A binder to this site on a MarR family transcriptional regulator from Martelella must satisfy two kinds of chemistry at once. The largely helical surface sets hydrophobic side chains, which favor burial, beside glutamates and lysines, which need polar partners if water is displaced. The binder here is a nanobody, numbered sequentially along its chain, as is the target. All structures and outcomes are computed, and no experiment supports them.

Target sequence: MSAAAVTLFDKPAVAAPRSALTAAQREALRHVHTYRRHRNTLTGGWYLGPKFFKRATIAALVREGLVRREKNTIAGKDYRLELTMAGIMALEKLEKPDAR

Starting nanobody: QVQLVESGGGLVQAGDSLRLSCAASGRTSDIMFYGWFRQAPGKERERVASILPRRDLIDYADSVKGRFTISRDNAKRTLYLQMNTLKPEDTAVYYCAALDYRSKTYWGQGTQVTVSS

The two are predicted to dock like this:
């Protein structure tokens, strides 16, 4: 265990996503993966498919390194959200039944 | 318990190819993630390529896309990394890694790849 580096495996949201993330954050993570249609609003919140998520919810996923904004090359304003590898791994643990 | 053993490293010239193998033994049925990582002297360990078996998902670091190919042979319980068009900056110790669904991590001992110009 290195004090100088946080590996992909050691991120709290990868190790224990149910406890590290709120219900809204877990749902938002799932929606980023499930729906291709993402729309950023003027207040900074996002529609991910049919559902709206507050800016704070999405910002937390970005801060935790589970989601990144991907700029559209046309206008630089047409962000799409994508799961990082950490985000994909967190989602995989959320979708697999707990071994408890 | 899962044990991982890498092989196939060596000294090669720029432009050459190498194929790394990672033999997995023990209780491998509960592995959610397999990957190849590398660490050059004085640098942090970085992910090179990975497979999530349940999702049949493969992902690569940008620096190796188009040159490296990860694959897995379930019958032999072996993970492979085919490295084509090697560059001096690919010089590193290459590690096989696995993560199970209980968040236990498993690492091989590493195999040295040295690419001279």
């Amino acid at each position: 265990m290195s004090a100088a580096a946080v590996t992909l495996f050691d991120k709290p949201a990868v190790a224990a996503p149910r406890s590290a993330l709120t219900a809204a954050q877990r749902e938002a993570l799932r929606h980023v993966h499930t729906y291709r249609r993402h729309r950023n609003t003027l207040t900074g919140g996002w529609y991910l498919g049919p559902k709206f998520f507050k800016r704070a919810t999405i910002a937390a996923l970005v801060r935790e390194g589970l989601v990144r904004r991907e700029k559209n090359t046309i206008a630089g304003k047409d962000y799409r959200l994508e799961l990082t590898m950490a985000g994909i791994m967190a989602l995989e643990k959320l979708e697999k039944p707990d071994a408890r | 318990q899962v044990q991982l053993v890498e092989s196939g490293g060596g000294l090669v010239q720029a432009g050459d190819s190498l194929r790394l193998s990672c033999a997995a033994s023990g209780r491998t049925s509960d592995i959610m993630f397999y990957g190849w990582f590398r660490q050059a002297p004085g640098k942090e360990r970085e992910r090179v390529a990975s497979i999530l078996p349940r999702r049949d998902l493969i992902d690569y670091a940008d620096s190796v896309k188009g040159r490296f190919t990860i694959s897995r042979d379930n019958a032999k319980r072996t993970l492979y990394l085919q490295m084509n068009t090697l560059k001096p900056e690919d010089t590193a110790v290459y590690y096989c890694a696995a993560l199970d669904y209980r968040s236990k991590t498993y690492w091989g001992q590493g195999t040295q790849v040295t690419v001279s110009s």

Initially, the nanobody's Phe33 rests against target Leu8, Phe9 and Met89, while its Arg54, Arg55 and Tyr101 converge on target Glu92. Each step alters the incumbent, the best design so far, and is judged against it.

## Step 1: CDR2 and CDR3

With L52V, R55K and S103N, the design ranks higher and becomes the incumbent. Binder Val52 adds target Ile88 to the leucine's contact with Glu92. Lys55 keeps the salt bridges to target Glu92 and Glu95 and also reaches Leu91. Asn103, like the serine, hydrogen-bonds to target Lys93 and the Ala15 backbone.

Broader nonpolar contact may outweigh two drawbacks: binder Ala97 leaves target Phe9, and binder Lys65 nears the like-charged target Arg68. No single change can be credited.

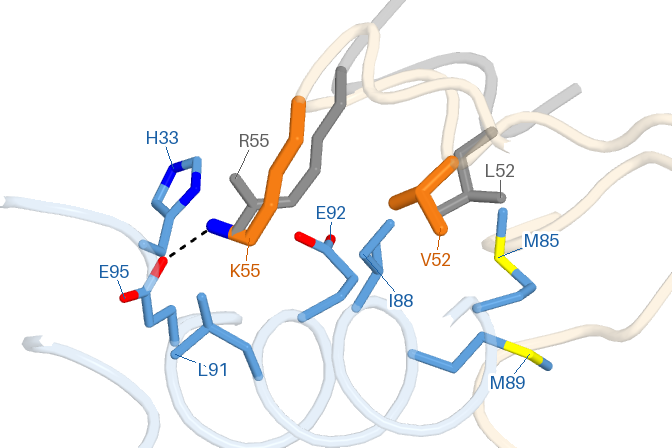
R55K and L52V near target Ile88, Leu91, Glu92 and Glu95, with old side chains gray, new ones orange and target residues blue. In every panel, a dashed line is a polar contact in that particular model; the text counts only contacts that most of the models share.

## Step 2: position 58

I58T is superior by the score and is carried forward. Both isoleucine and the more polar threonine only graze target Met85 from CDR2, so the contacts do not explain the gain.

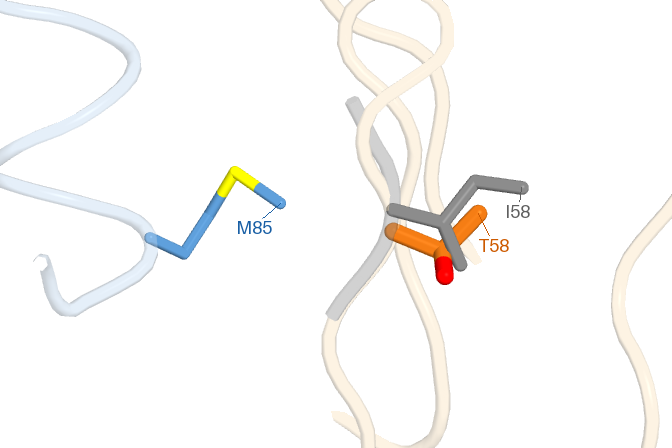
I58T beside target Met85.

## Step 3: position 103

N103W ranks far lower, and the complex cannot be modelled with confidence. The incumbent's asparagine hydrogen-bonds to target Lys93 and the Ala15 backbone. A bulky indole probably cannot fit where the small serine and asparagine do.

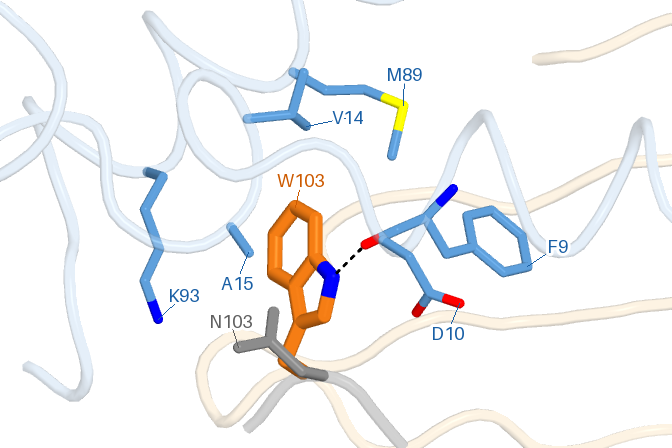
N103W near target Val14, Ala15 and Lys93.

## Step 4: position 101

Y101R is predicted to be very harmful, leaving the binder's placement uncertain. In CDR3, Tyr101 hydrogen-bonds to target Glu92 and lies against Lys96. Arginine could in principle pair with the glutamate, but it lacks the phenolic ring and may be repelled by the lysine.

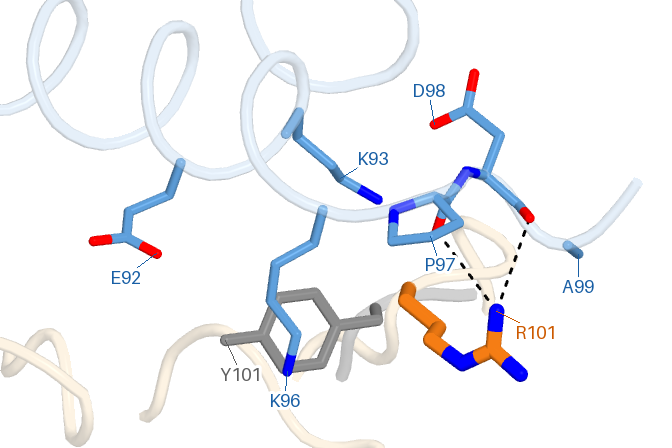
Y101R among target Glu92, Lys93 and Lys96.

## Step 5: positions 32 and 101

Together, M32L and Y101F score far below the incumbent and yield no reliable complex. Met32, in CDR1, ordinarily touches target Met89, Glu92 and Lys93. Leucine introduces a branch there, while phenylalanine removes the hydroxyl that bonds to Glu92. Either could be responsible.

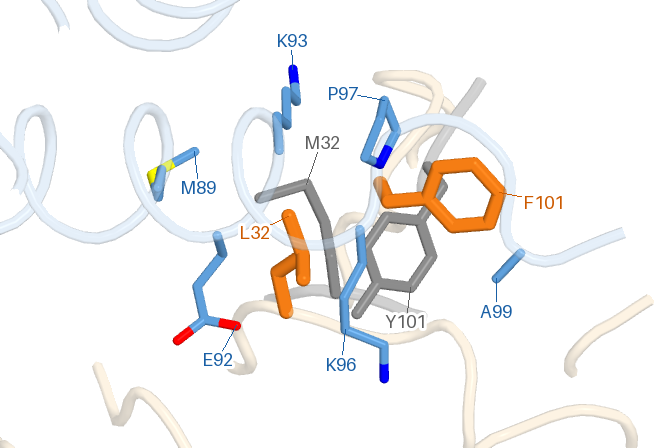
Y101F and M32L near target Met89, Glu92, Lys93 and Lys96.

## Step 6: the CDR2 loop

The combination K55Y, L57Y and D59T is far inferior by the score, with no dependable orientation. It removes the charges pairing binder Lys55 with target Glu92 and Glu95, and binder Asp59 with target Arg68. It also enlarges the side chain facing target Ile88. Lost charge complementarity is a plausible cause.

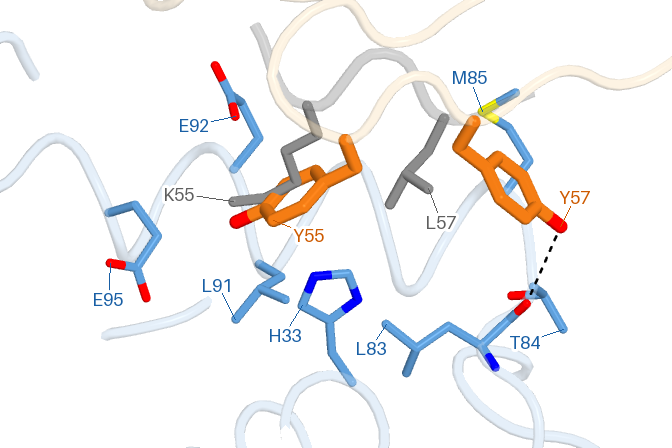
K55Y and L57Y near target Met85, Leu91, Glu92 and Glu95.

## Step 7: positions 32 and 105

M32L with T105L ranks lower. Binder Leu32 holds target Met89 and Lys93 but loses Glu92, while Leu105 meets target Phe9 as the threonine does. Binder Asn103 also loses its bond to the target's Ala15 backbone. A new contact between framework Glu44 and target Ser2 apparently fails to compensate.

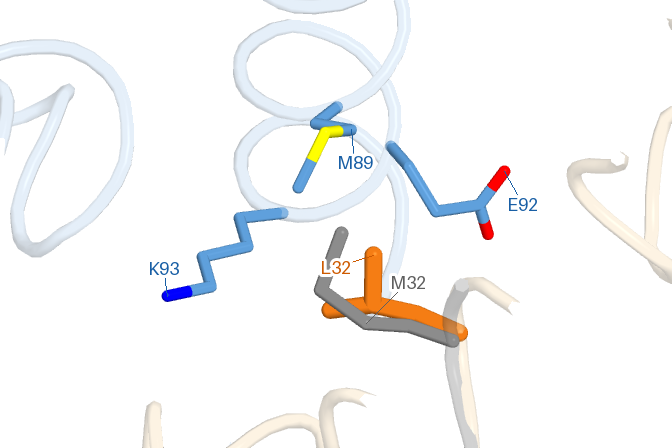
M32L beside target Met89, Glu92 and Lys93.

## Step 8: positions 33 and 50

F33I and S50T are jointly predicted to be very harmful, and no trustworthy arrangement emerges. Binder Phe33 spans target Leu8, Phe9, Met85 and Met89, with Ser50 also against Met85. Isoleucine may cover this hydrophobic patch less well than a ring, or threonine's extra methyl may crowd it.

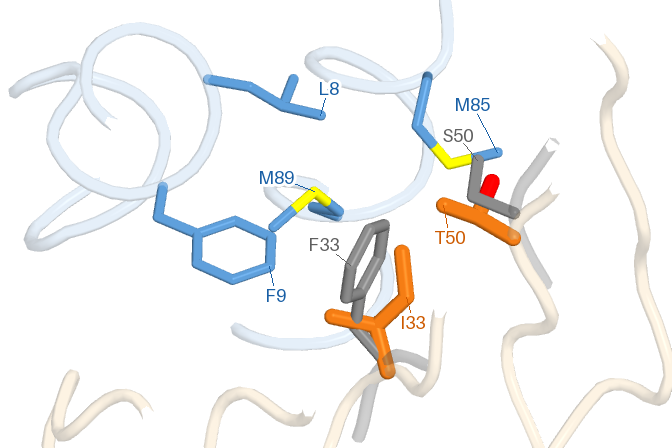
F33I and S50T by target Leu8, Phe9, Met85 and Met89.

## Step 9: positions 54, 59 and 99

A variant carrying R54H, D59F and L99N scores far below the incumbent and cannot be placed reliably. Binder Arg54 normally pairs with target Glu92 and Glu95, Asp59 with target Arg68, and Leu99 touches target Phe9. Each replacement gives up matching charge or hydrophobicity, so their effects cannot be separated.

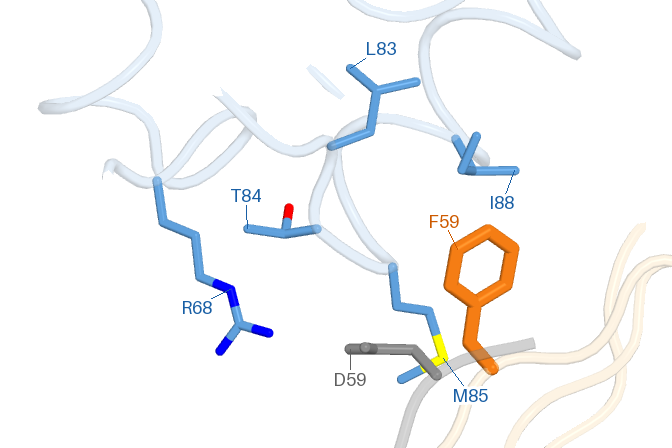
D59F near target Arg68, Met85 and Ile88.

## Step 10: positions 32 and 55

Pairing M32W with K55R ranks far lower, with the docking unresolved. Arginine already bridges target Glu92 and Glu95 in the starting design. Suspicion therefore falls more on tryptophan, which may be too large for methionine's place against target Met89, Glu92 and Lys93.

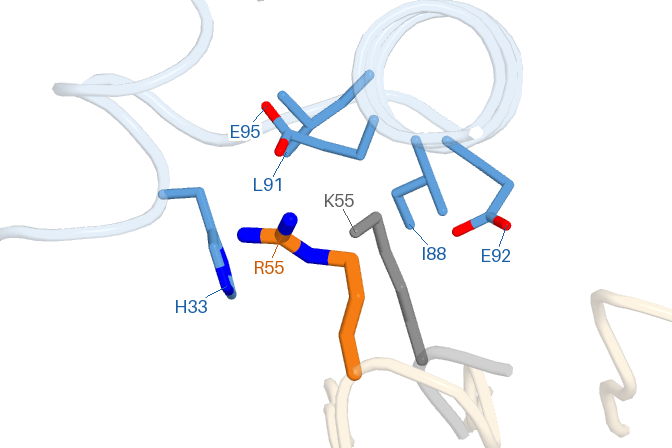
K55R near target Leu91, Glu92 and Glu95.

## Step 11: positions 32 and 105

M32L with T105Y is far inferior by the score. Binder Leu32 again misses target Glu92, Tyr105 trades target Phe9 for Val6, and Phe33 loses target Leu8. Binder Lys55 and Leu99 gain target His33 and Met89, respectively. Only position 105 differs from step 7, which suggests that tyrosine fits beside Phe9 less well than leucine.

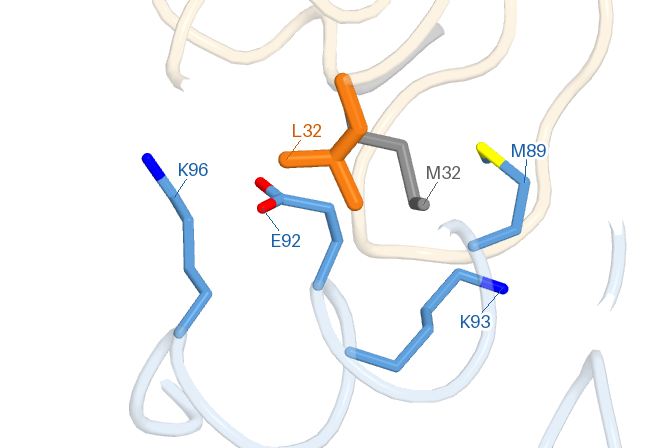
M32L with target Met89, Glu92, Lys93 and Lys96.

## Step 12: positions 33, 52 and 99

F33E, V52L and L99Y together rank far lower and give no credible complex. Glutamate brings a charge to the target's hydrophobic Leu8, Phe9, Met85 and Met89, a likely penalty. Tyrosine adds bulk by target Phe9, whereas Leu52, near target Glu92, merely restores the starting residue.

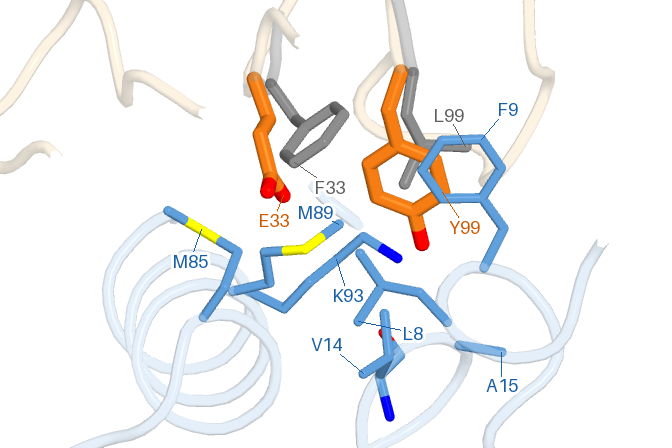
F33E and L99Y near target Leu8, Phe9 and Met89, with the variant laid onto the earlier design's pose.

## Step 13: positions 51, 52 and 101

The set I51L, V52I and Y101V is predicted to be very harmful, leaving the binding mode undefined. The first two are conservative changes, at residues that skim target Met85 and contact target Ile88 and Glu92, respectively. Valine at 101 seems more disruptive, lacking both the hydroxyl for target Glu92 and the ring against Lys96.

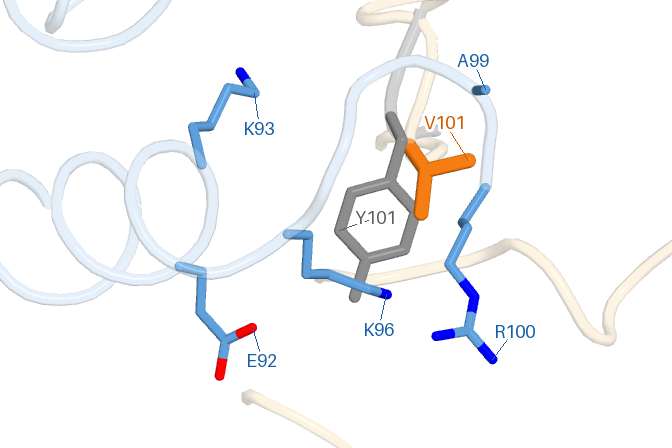
Y101V near target Glu92, Lys93 and Lys96.

## Step 14: position 101

Alone, Y101F scores far below the incumbent, again without a dependable model. Only the hydroxyl is removed, which points to its hydrogen bond with target Glu92 as important. This change could by itself account for step 5, and the arginine and valine variants also lack the phenolic group.

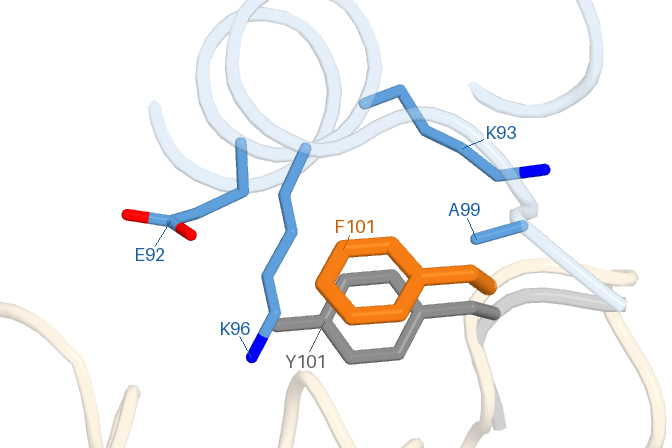
Y101F near target Glu92, Lys93 and Lys96.

## Step 15: positions 33 and 57

F33Y with L57F ranks higher, and both changes enter the incumbent. Binder Tyr33 preserves the ring's contacts with target Leu8, Phe9, Met85 and Met89. Phe57 extends beyond the leucine's partner, target Ile88, to Thr84 and Met85.

Binder Arg47, Val52 and Lys55 gain target Leu8, Met85 and His33, respectively, while Lys55 loses close packing with target Glu92 but retains the salt bridge. Fuller hydrophobic coverage may explain the gain, though neither change is tested alone.

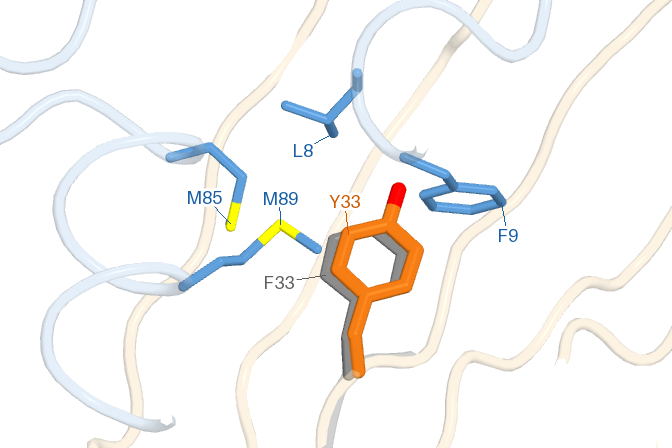
F33Y against target Leu8, Phe9, Met85 and Met89.

## Step 16: positions 32, 99 and 102

With M32V, L99M and R102I, the design is far inferior by the score. The short Val32 touches target Lys96 in place of Met89, Glu92 and Lys93. Binder Met99 keeps target Phe9, and position 102 stays peripheral. Binder Tyr33 and Arg47 lose target Leu8, and Phe57 loses target Thr84, suggesting that the wider interface loosens.

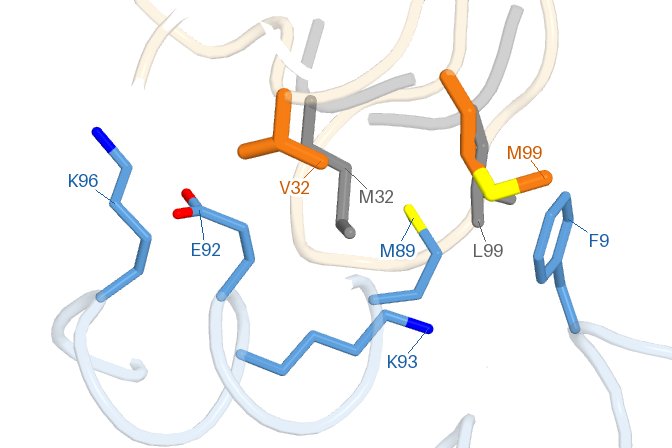
M32V and L99M near target Phe9, Met89, Glu92 and Lys96.

## Step 17: positions 51, 55 and 99

I51S, K55S and L99F score far below the incumbent. Neither serine keeps a stable contact. Binder Ile51 only brushes target Met85, but removing Lys55 forfeits salt bridges to target Glu92 and Glu95 and contact with His33, Ile88 and Leu91, probably the larger cost. Binder Phe99 still meets target Phe9, while Arg47 loses target Leu8.

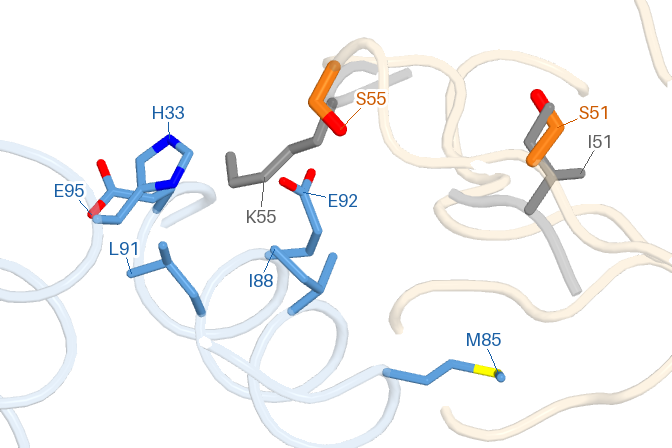
K55S and I51S near target Met85, Ile88, Glu92 and Glu95.

## The resulting design

The best design is that of step 15, carrying F33Y, L52V, R55K, L57F, I58T and S103N. It ranks far higher than the start, and its interface is predicted with confidence.

Final nanobody: QVQLVESGGGLVQAGDSLRLSCAASGRTSDIMYYGWFRQAPGKERERVASIVPRKDFTDYADSVKGRFTISRDNAKRTLYLQMNTLKPEDTAVYYCAALDYRNKTYWGQGTQVTVSS

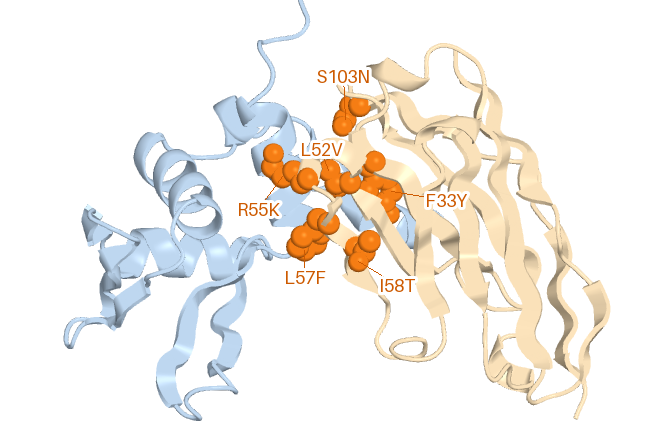
The final complex, with the target pale blue, the binder pale orange and side chains that differ from the start as orange spheres.

## What the target asks of a binder

The predictions favor hydrophobic cover over target Leu8, Phe9, Met85, Ile88 and Met89, supplied by aromatic rings at binder positions 33 and 57, with Val52 and Leu99 alongside. Around target Glu92, they favor the hydroxyl of binder Tyr101, a flexible Met32, and positive charges at 54 and 55, the latter also reaching target Glu95. Position 103 suits a small hydrogen-bonding residue facing target Lys93, and threonine is preferred at 58 for reasons that remain unclear.

The clearest changes to avoid are replacing binder Tyr101 and placing tryptophan at 103. Evidence from combined changes also argues against removing CDR2's charges, replacing Met32, losing the ring at 33 or putting tyrosine at 105.